The target is a DUF4180 domain-containing protein from Pseudonocardiaceae.

Target sequence: MHTITESHGHRVLTVADDVALGGEDEAVDLIGLAFGEQADVVAVPAELVDERFYELRTRVAGDVVRKFAAYQIRLVVLGDLTGRLAASDSLRAFVYEANRGRDIWFLADRTELDERLRTARETLGRSR

Starting antibody Fv, with heavy (HC) and light (LC) chains each numbered sequentially: VH: EVQLVQSGAEVKKPGSSVKVSCKASGGTSKKYLISWVRQAPGQGLEWMGAILPSYGIRNYAQKFQGRVTITADESTSTAYMELSSLRSEDTAVYYCARNGLDKPALQYWGQGTLVTVSS VL: NFMLTQPHSVSESPGKTVTISCTRSSGSIIIYYVQWYQQRPGSAPTTVIYEDKKRPSGVPDRFSGSIDSSSNSASLTISGLKTEDEADYYCQSVDTEHGEVIFGGGTKLTVL

A model of the two together, with the target as the first chain:
């Protein structure tokens, strides 16, 4: 189950309860859904992301992020990650570098997402 | 397995247009892309754009924006690339390539279509 | 757009090992997949490595891919080199800023 909203010219697909981002297969399913909804942003609540994603040694995060990047759909993880970032230097470094880029963001809430989208450029080359 | 068969070689005059076809056989998924890649004589590969037929989504390289149109007809499993306002530097072999959403590499390639632009 | 820089040519003897580099000029190599294509003279390209280091069915395990974050580069390594490996090799990645697929300039591998 998902919702579609508009934010500063971006179509945002927000994942709802009972959907988990567990790995590459779920990422491909979400990418297909985003294409069907003409969304360029997929927002996933942090609690719906599989715990292995946050353990970088599992490679789940890297595999998922690269899948989304391959199709120019921005992945956003929404929620409070303070405890996880305090507990893992590698996750903290990953999140810092990701938030400086355009392909995956880790943001606290929808308000922060809307503000980031207000200044972001749309992916070039996509047309209908 | 998927096979891609392209239309035959063409000779065109400057200022005209060319439309190359790419017919797929095999494949059962609706979650796929068709890309168009060209290669001028003695040169490297150059991506022109792609289409996701089931989604009606098209992406074009900036260099070709305004001159290229990529379409698909799912009922015939055929994709098309049309390049307009042809110049001599558009002389190249034009390839179509296909991949599923699960593998972002260009997995299946057509045999190529030579387009020669000369006066 | 960023560039993917490859050596113009490499050569090596049969049975030996060759490595072809692919350096990304901007954006991190660890975030964006690298694919490798082989193109024999007169033929369409074929995929030999996808998603950095995965081999399609039918590609021998003497073909391998790797990523080096410190040099921001990818490498294709071919061990046990055979004369049939003589071809042009292209790396490929994505430019998410411009929505484009970018190829490297290509490397001609000569086996002698």
């Amino acid at each position: 189950m998902h919702t579609i909203t508009e934010s500063h010219g971006h179509r945002v697909l927000t994942v709802a309860d009972d959907v988990a981002l567990g790995g590459e297969d779920e990422a491909v399913d979400l990418i297909g859904l985003a294409f069907g909804e003409q969304a360029d942003v997929v927002a996933v609540p942090a609690e719906l992301v599989d715990e292995r994603f946050y353990e970088l040694r599992t490679r789940v995060a890297g595999d998922v992020v690269r899948k989304f990047a391959a199709y120019q759909i921005r992945l956003v993880v929404l929620g409070d990650l303070t405890g996880r970032l305090a507990a893992s230097d590698s996750l903290r470094a990953f999140v810092y570098e990701a938030n400086r880029g355009r392909d995956i963001w880790f943001l606290a809430d929808r308000t922060e997402l809307d503000e980031r989208l207000r200044t972001a450029r749309e992916t070039l080359g996509r047309s209908r | 397995e998927v096979q891609l068969v392209q239309s035959g070689a063409e000779v065109k005059k400057p200022g005209s247009s060319v439309k190359v076809s790419c017919k797929a056989s095999g494949g059962t998924s609706k979650k796929y892309l068709i890309s168009w890649v060209r290669q001028a004589p003695g040169q490297g590969l150059e991506w022109m754009g792609a289409i996701l037929p089931s989604y009606g989504i098209r992406n074009y390289a900036q260099k070709f924006q305004g001159r290229v149109t990529i379409t698909a007809d799912e009922s015939t499993s055929t994709a098309y690339m049309e390049l307009s306002s042809l110049r001599s530097e558009d002389t190249a072999v034009y390839y179509c390539a296909r991949n599923g959403l699960d593998k972002p590499a260009l997995q299946y390639w057509g045999q190529g279509t030579l387009v020669t632009v000369s006066s | 757009n960023f560039m993917l820089t490859q050596p113009h040519s490499v050569s090596e003897s049969p049975g030996k090992t060759v490595t072809i580099s692919c350096t990304r000029s901007s954006g991190s190599i660890i975030i964006y997949y690298v694919q490798w294509y082989q193109q024999r003279p007169g033929s369409a390209p074929t995929t030999v490595i996808y998603e950095d280091k995965k081999r399609p069915s039918g590609v021998p395990d003497r073909f391998s891919g790797s990523i080096d974050s410190s040099s921001n580069s990818a490498s294709l390594t071919i061990s046990g080199l055979k004369t049939e490996d003589e071809a042009d090799y292209y790396c490929q990645s994505v430019d998410t800023e411009h929505g484009e697929v970018i190829f490297g300039g290509g490397t001609k591998l000569t086996v002698l």

All structures and binding outcomes described here are computed predictions, not measurements.

The first mutant, HC arginine 58 to tryptophan in CDR-H2, ranks better than the starting design. Arg58 only grazes target Gly125, Arg126 and Ser127, whereas Trp58 lies against target Phe35 and Tyr71 and hydrogen-bonds to the Tyr71 backbone. HC Asn59 switches its hydrogen bond from target Arg126 to Gln72, and HC Ile57 leaves Phe35. The gain could reflect either the added ring or the removal of arginine. This mutant becomes the parent.

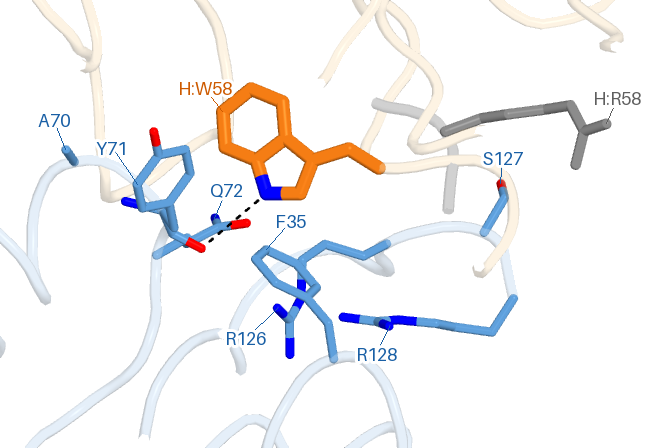
HC arginine 58 (gray) to tryptophan (orange), with target residues in blue, including Phe35, Tyr71, Gln72 and Arg126. The close-ups each come from a single predicted structure, whose polar contacts are dashed; the text follows the consensus of the predictions, so the two can differ.

Predicted binding is reduced by HC tyrosine 55 to phenylalanine in CDR-H2. Both rings rest on target Phe35 and Gly36, but HC Asn59 loses its bond to target Gln72. The hydroxyl has no evident partner, so the contacts do not clearly explain its value.

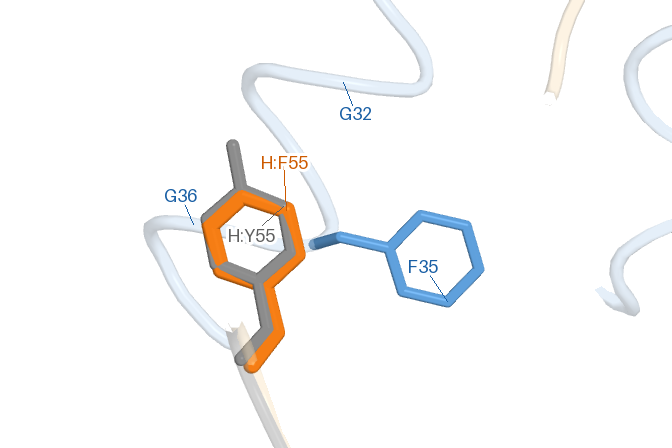
HC tyrosine 55 to phenylalanine, with target Gly32, Phe35 and Gly36.

LC threonine 96 to leucine, in CDR-L3, ranks far worse. Thr96 sits against target Ala69 and forms a backbone hydrogen bond with Gln72. Leucine trades these for side-chain contact with Gln72, and the HC Asn59 bond to that residue disappears. The site probably suits a small polar residue better than a larger hydrophobic one.

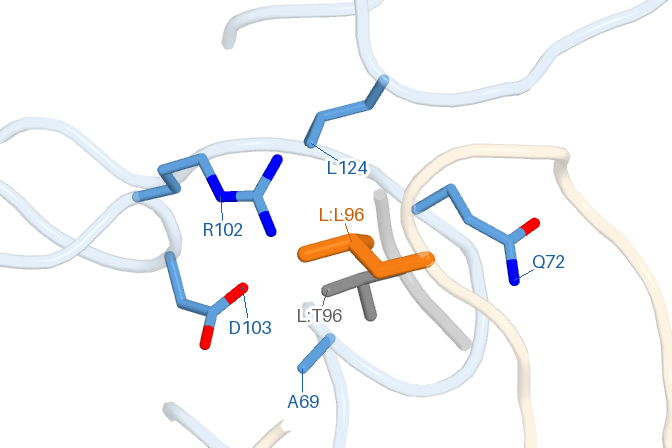
LC threonine 96 to leucine, with target Ala69, Gln72, Arg102 and Asp103.

With LC glutamate 51 to leucine in CDR-L2, the modelled interface deteriorates sharply. Glu51 forms a salt bridge with target Lys67, which leucine scarcely reaches, and HC Asp102 also loses contact with target Val28. The bridge appears to outweigh any repulsion between Glu51 and nearby target Glu24.

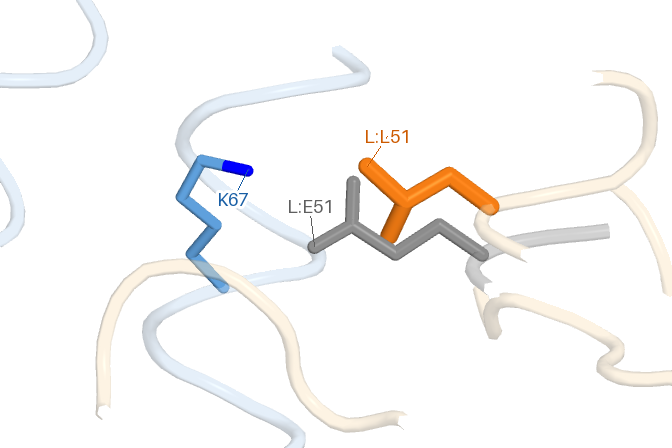
LC glutamate 51 to leucine, beside target Lys67.

HC leucine 52 to isoleucine, in CDR-H2, is predicted to be tolerated. Either isomer covers target Phe35, while HC Pro104 replaces HC Leu33 against target Tyr71. Branching seems unimportant here, and the parent keeps leucine.

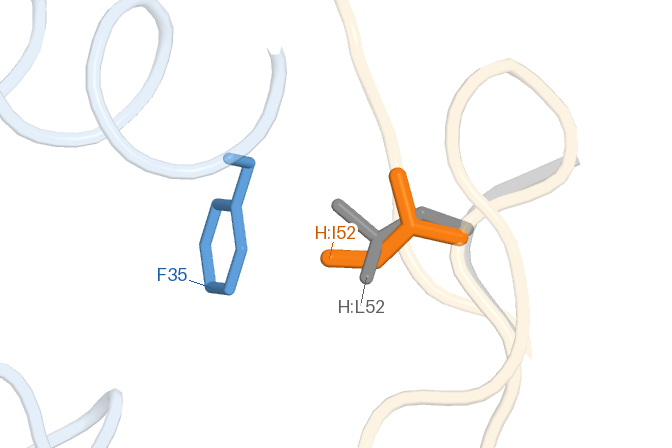
HC leucine 52 to isoleucine, beside target Phe35.

In CDR-L3, LC valine 94 to methionine is predicted to be highly damaging. Valine only brushes target Ala69 and Ala70. Methionine presses against Ala70, and the bond between HC Asn59 and target Gln72 is lost. The longer side chain may crowd a closely fitting part of the target helix.

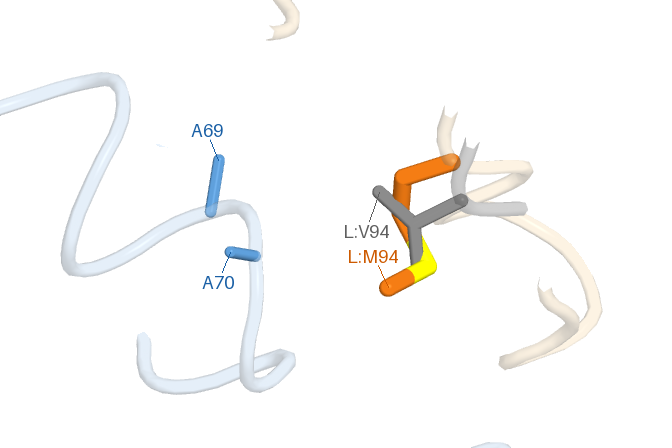
LC valine 94 to methionine, with target Ala69 and Ala70.

Predicted binding is essentially unchanged by LC isoleucine 31 to valine in CDR-L1, and the parent stays. Both residues make only marginal contact near target Arg66, so shortening probably costs little. Elsewhere, LC hydrogen bonds to target Asp63 and Gln72 appear as HC bonds to Tyr71 and Gln72 vanish. The HC Asn59 bond is among those lost, suggesting that its absence alone does not explain the earlier declines.

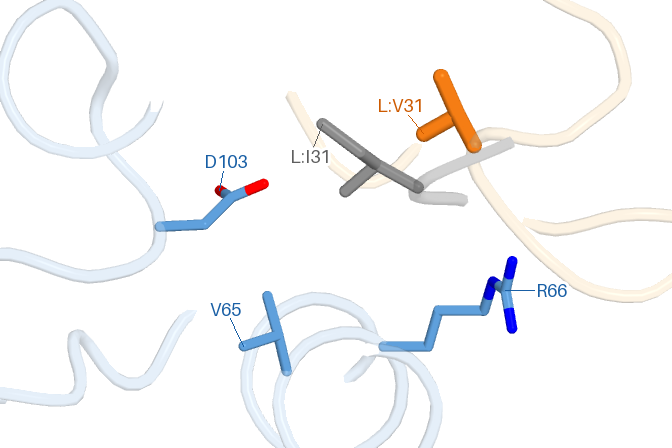
LC isoleucine 31 to valine, with target Val65, Arg66 and Asp103.

The CDR-H3 mutant HC leucine 101 to asparagine ranks far worse. Leu101 nestles among target Ile31, Phe35 and Tyr71, with a backbone hydrogen bond to Tyr71. Asparagine holds no consistent contact, and the antibody docks differently. A polar amide is probably a poor replacement for a hydrophobic anchor of similar size.

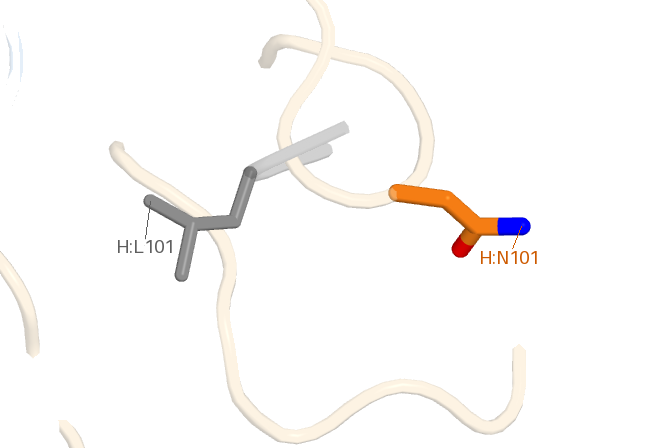
HC leucine 101 to asparagine, with the parent laid onto the mutant's pose.

At the same position, HC leucine 101 to phenylalanine ranks worse. The ring keeps the contact with target Phe35 and the backbone bond to Tyr71, but lies against Gly32 instead of Ile31 and Tyr71. HC Trp58, HC Asn59 and LC Thr96 lose hydrogen bonds, although others form elsewhere. Shape therefore seems to matter along with hydrophobicity.

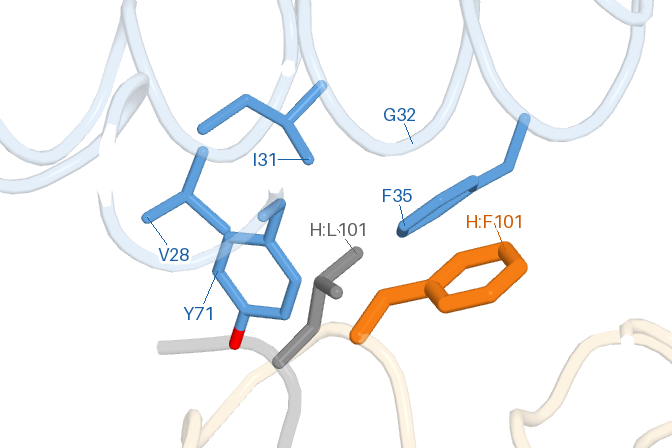
HC leucine 101 to phenylalanine, with target Ile31, Gly32, Phe35 and Tyr71.

With HC glycine 100 to aspartate in CDR-H3, the modelled interface improves. Glycine's backbone bond to target Tyr71 is lost, and aspartate hardly touches that residue. Elsewhere, LC Thr96 gains a hydrogen bond to target Asp103 and LC Glu97 a backbone bond to target Thr123, while LC Lys53 nears the like charge of target Arg59. The benefit may be indirect, as local contacts do not explain it. Asp100 is carried forward.

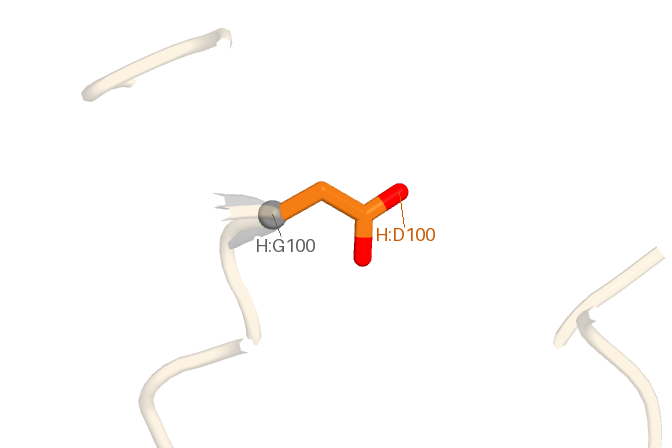
Close-up of HC glycine 100 to aspartate.

HC asparagine 99 to glutamine, also in CDR-H3, greatly reduces predicted binding. Both amides hydrogen-bond to target Tyr71, yet HC Leu101, HC Pro104 and LC Tyr33 lose their packing against target Ile31, Ala70 and Lys67, respectively. Keeping the bond with a longer side chain may push the surrounding surfaces apart.

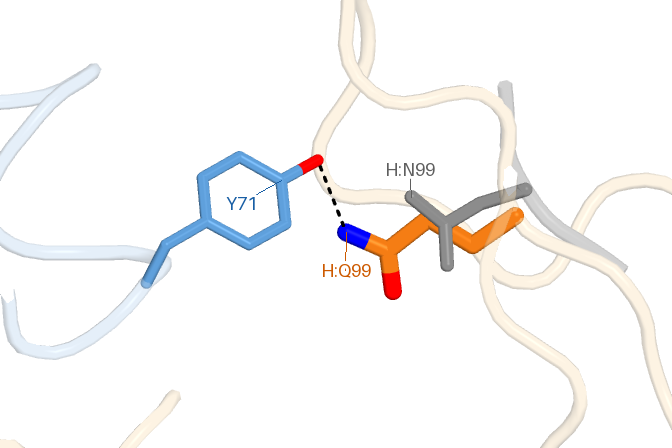
HC asparagine 99 to glutamine, beside target Tyr71.

LC isoleucine 31 to phenylalanine, in CDR-L1, is predicted to be advantageous. Where isoleucine skims target Arg66 and Asp103, the ring settles against target Val65, Phe94, Glu97, Ala98 and Ile104. LC Ile30 and Tyr33 also gain hydrogen bonds to target Arg66 and Asp63, respectively. Phenylalanine apparently fills a largely hydrophobic site that neither isoleucine nor valine reaches, and this mutant becomes the parent.

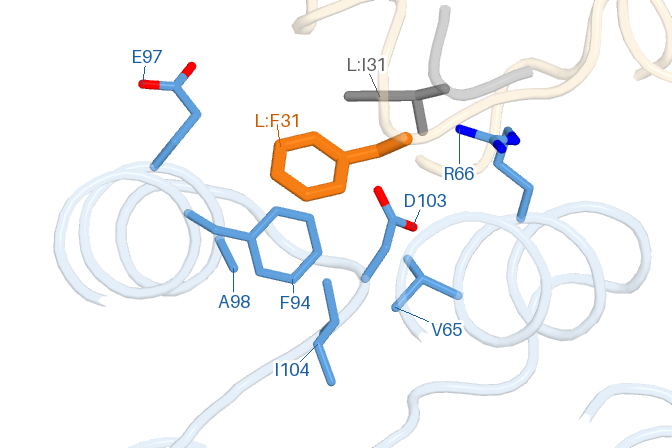
LC isoleucine 31 to phenylalanine, with target Val65, Phe94, Glu97, Ala98 and Ile104.

Back in CDR-H2, HC tryptophan 58 to threonine ranks about level with the parent. The ring's contacts with target Phe35 and Tyr71 give way to a bond between the backbones of Thr58 and target Ser127, and hydrogen bonds to target Gln72 are lost. HC Tyr55 and Ile57 gain contact with target Gly32 and Phe35, respectively, which may compensate. The parent retains Trp58.

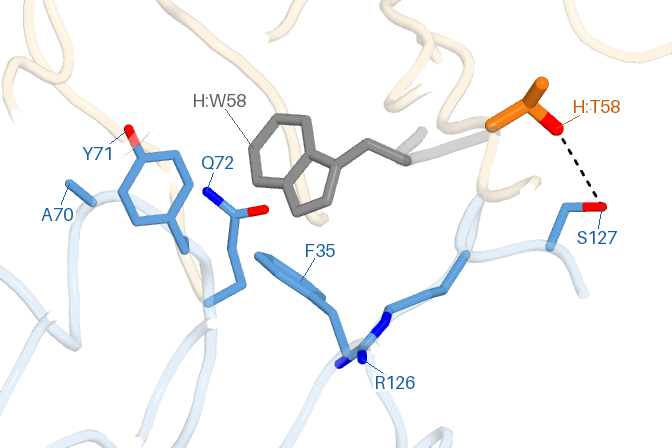
HC tryptophan 58 to threonine, with target Phe35, Tyr71, Gln72 and Ser127.

HC tryptophan 58 to aspartate is predicted to be tolerated, and is not adopted. Aspartate gives up the ring's contacts and merely grazes target Arg128. The bonds to target Gln72 again disappear, while HC Tyr55 and Ile57 make the same new contacts. Since threonine and aspartate both match tryptophan in this background, the original gain may owe more to removing arginine than to adding a ring.

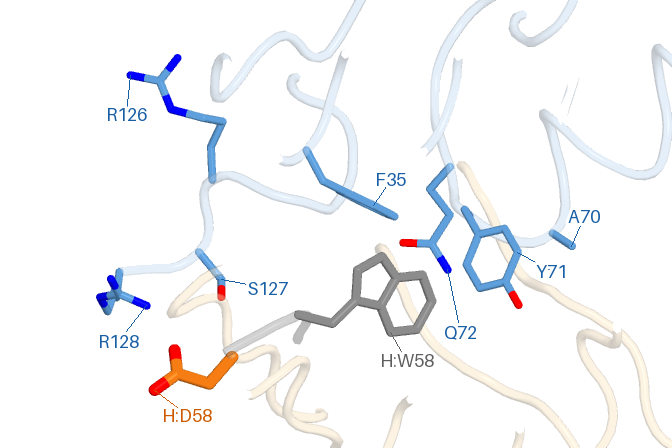
HC tryptophan 58 to aspartate, with target Phe35, Tyr71, Gln72 and Arg128.

The modelled interface holds steady with LC lysine 53 to tyrosine in CDR-L2. Tyrosine removes a positive charge near target Arg59 but makes little contact of its own. Any repulsion there is probably weak, and lysine stays.

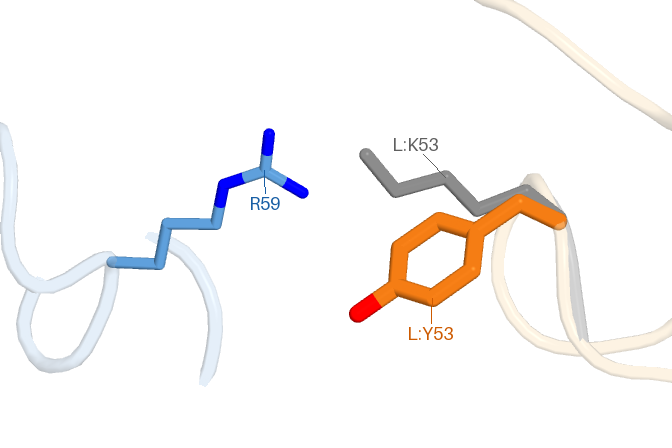
LC lysine 53 to tyrosine, beside target Arg59.

Changing HC leucine 52 to methionine in CDR-H2 leaves predicted binding about the same, so the parent stands. Methionine lies against target Phe35 as leucine and isoleucine do, suggesting that several medium-sized hydrophobic residues can serve.

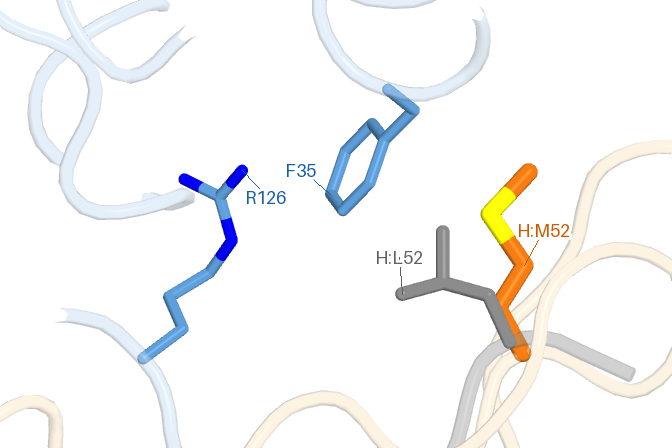
HC leucine 52 to methionine, with target Phe35 and Arg126.

LC isoleucine 30 to valine, in CDR-L1, ranks alongside the parent and is not kept. Both residues form a backbone hydrogen bond with target Arg66, which presumably depends little on side-chain length.

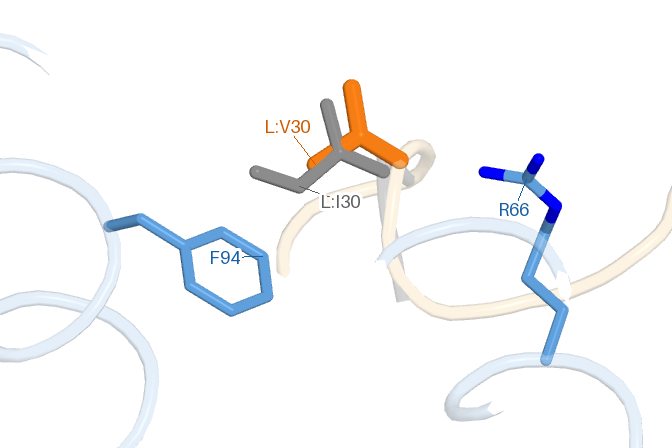
LC isoleucine 30 to valine, with target Arg66 and Phe94.

The best design of the series combines three substitutions: HC arginine 58 to tryptophan, HC glycine 100 to aspartate and LC isoleucine 31 to phenylalanine. It ranks far better than the start, and its interface is predicted with confidence.

Final sequences: VH: EVQLVQSGAEVKKPGSSVKVSCKASGGTSKKYLISWVRQAPGQGLEWMGAILPSYGIWNYAQKFQGRVTITADESTSTAYMELSSLRSEDTAVYYCARNDLDKPALQYWGQGTLVTVSS VL: NFMLTQPHSVSESPGKTVTISCTRSSGSIIFYYVQWYQQRPGSAPTTVIYEDKKRPSGVPDRFSGSIDSSSNSASLTISGLKTEDEADYYCQSVDTEHGEVIFGGGTKLTVL

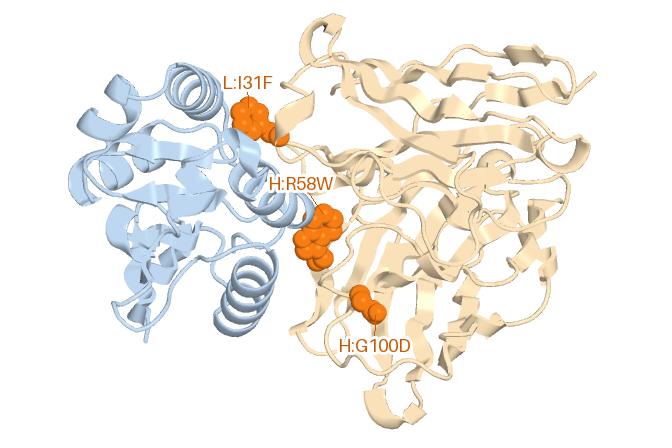
The final complex, with the target pale blue, the antibody pale orange and the substituted side chains as orange spheres.

The predictions favor a binder that covers two largely hydrophobic areas of this target. Around target Ile31, Phe35 and Tyr71, they favor leucine at HC 101, supported by asparagine at HC 99, tyrosine at HC 55 and a medium-sized hydrophobic residue at HC 52. Aspartate is preferred to glycine at HC 100, and HC 58 accepts tryptophan, threonine or aspartate. Around target Val65, Phe94 and Ile104, they favor phenylalanine at LC 31 over smaller aliphatic residues. Along target Lys67 to Gln72, they favor an acidic LC 51 paired with the lysine, a compact LC 94 and a small polar LC 96.

The changes to avoid, by these predictions, are an amide or aromatic ring at HC 101, longer side chains at HC 99, LC 94 or LC 96, arginine at HC 58, and loss of the LC 51 charge or the HC 55 hydroxyl.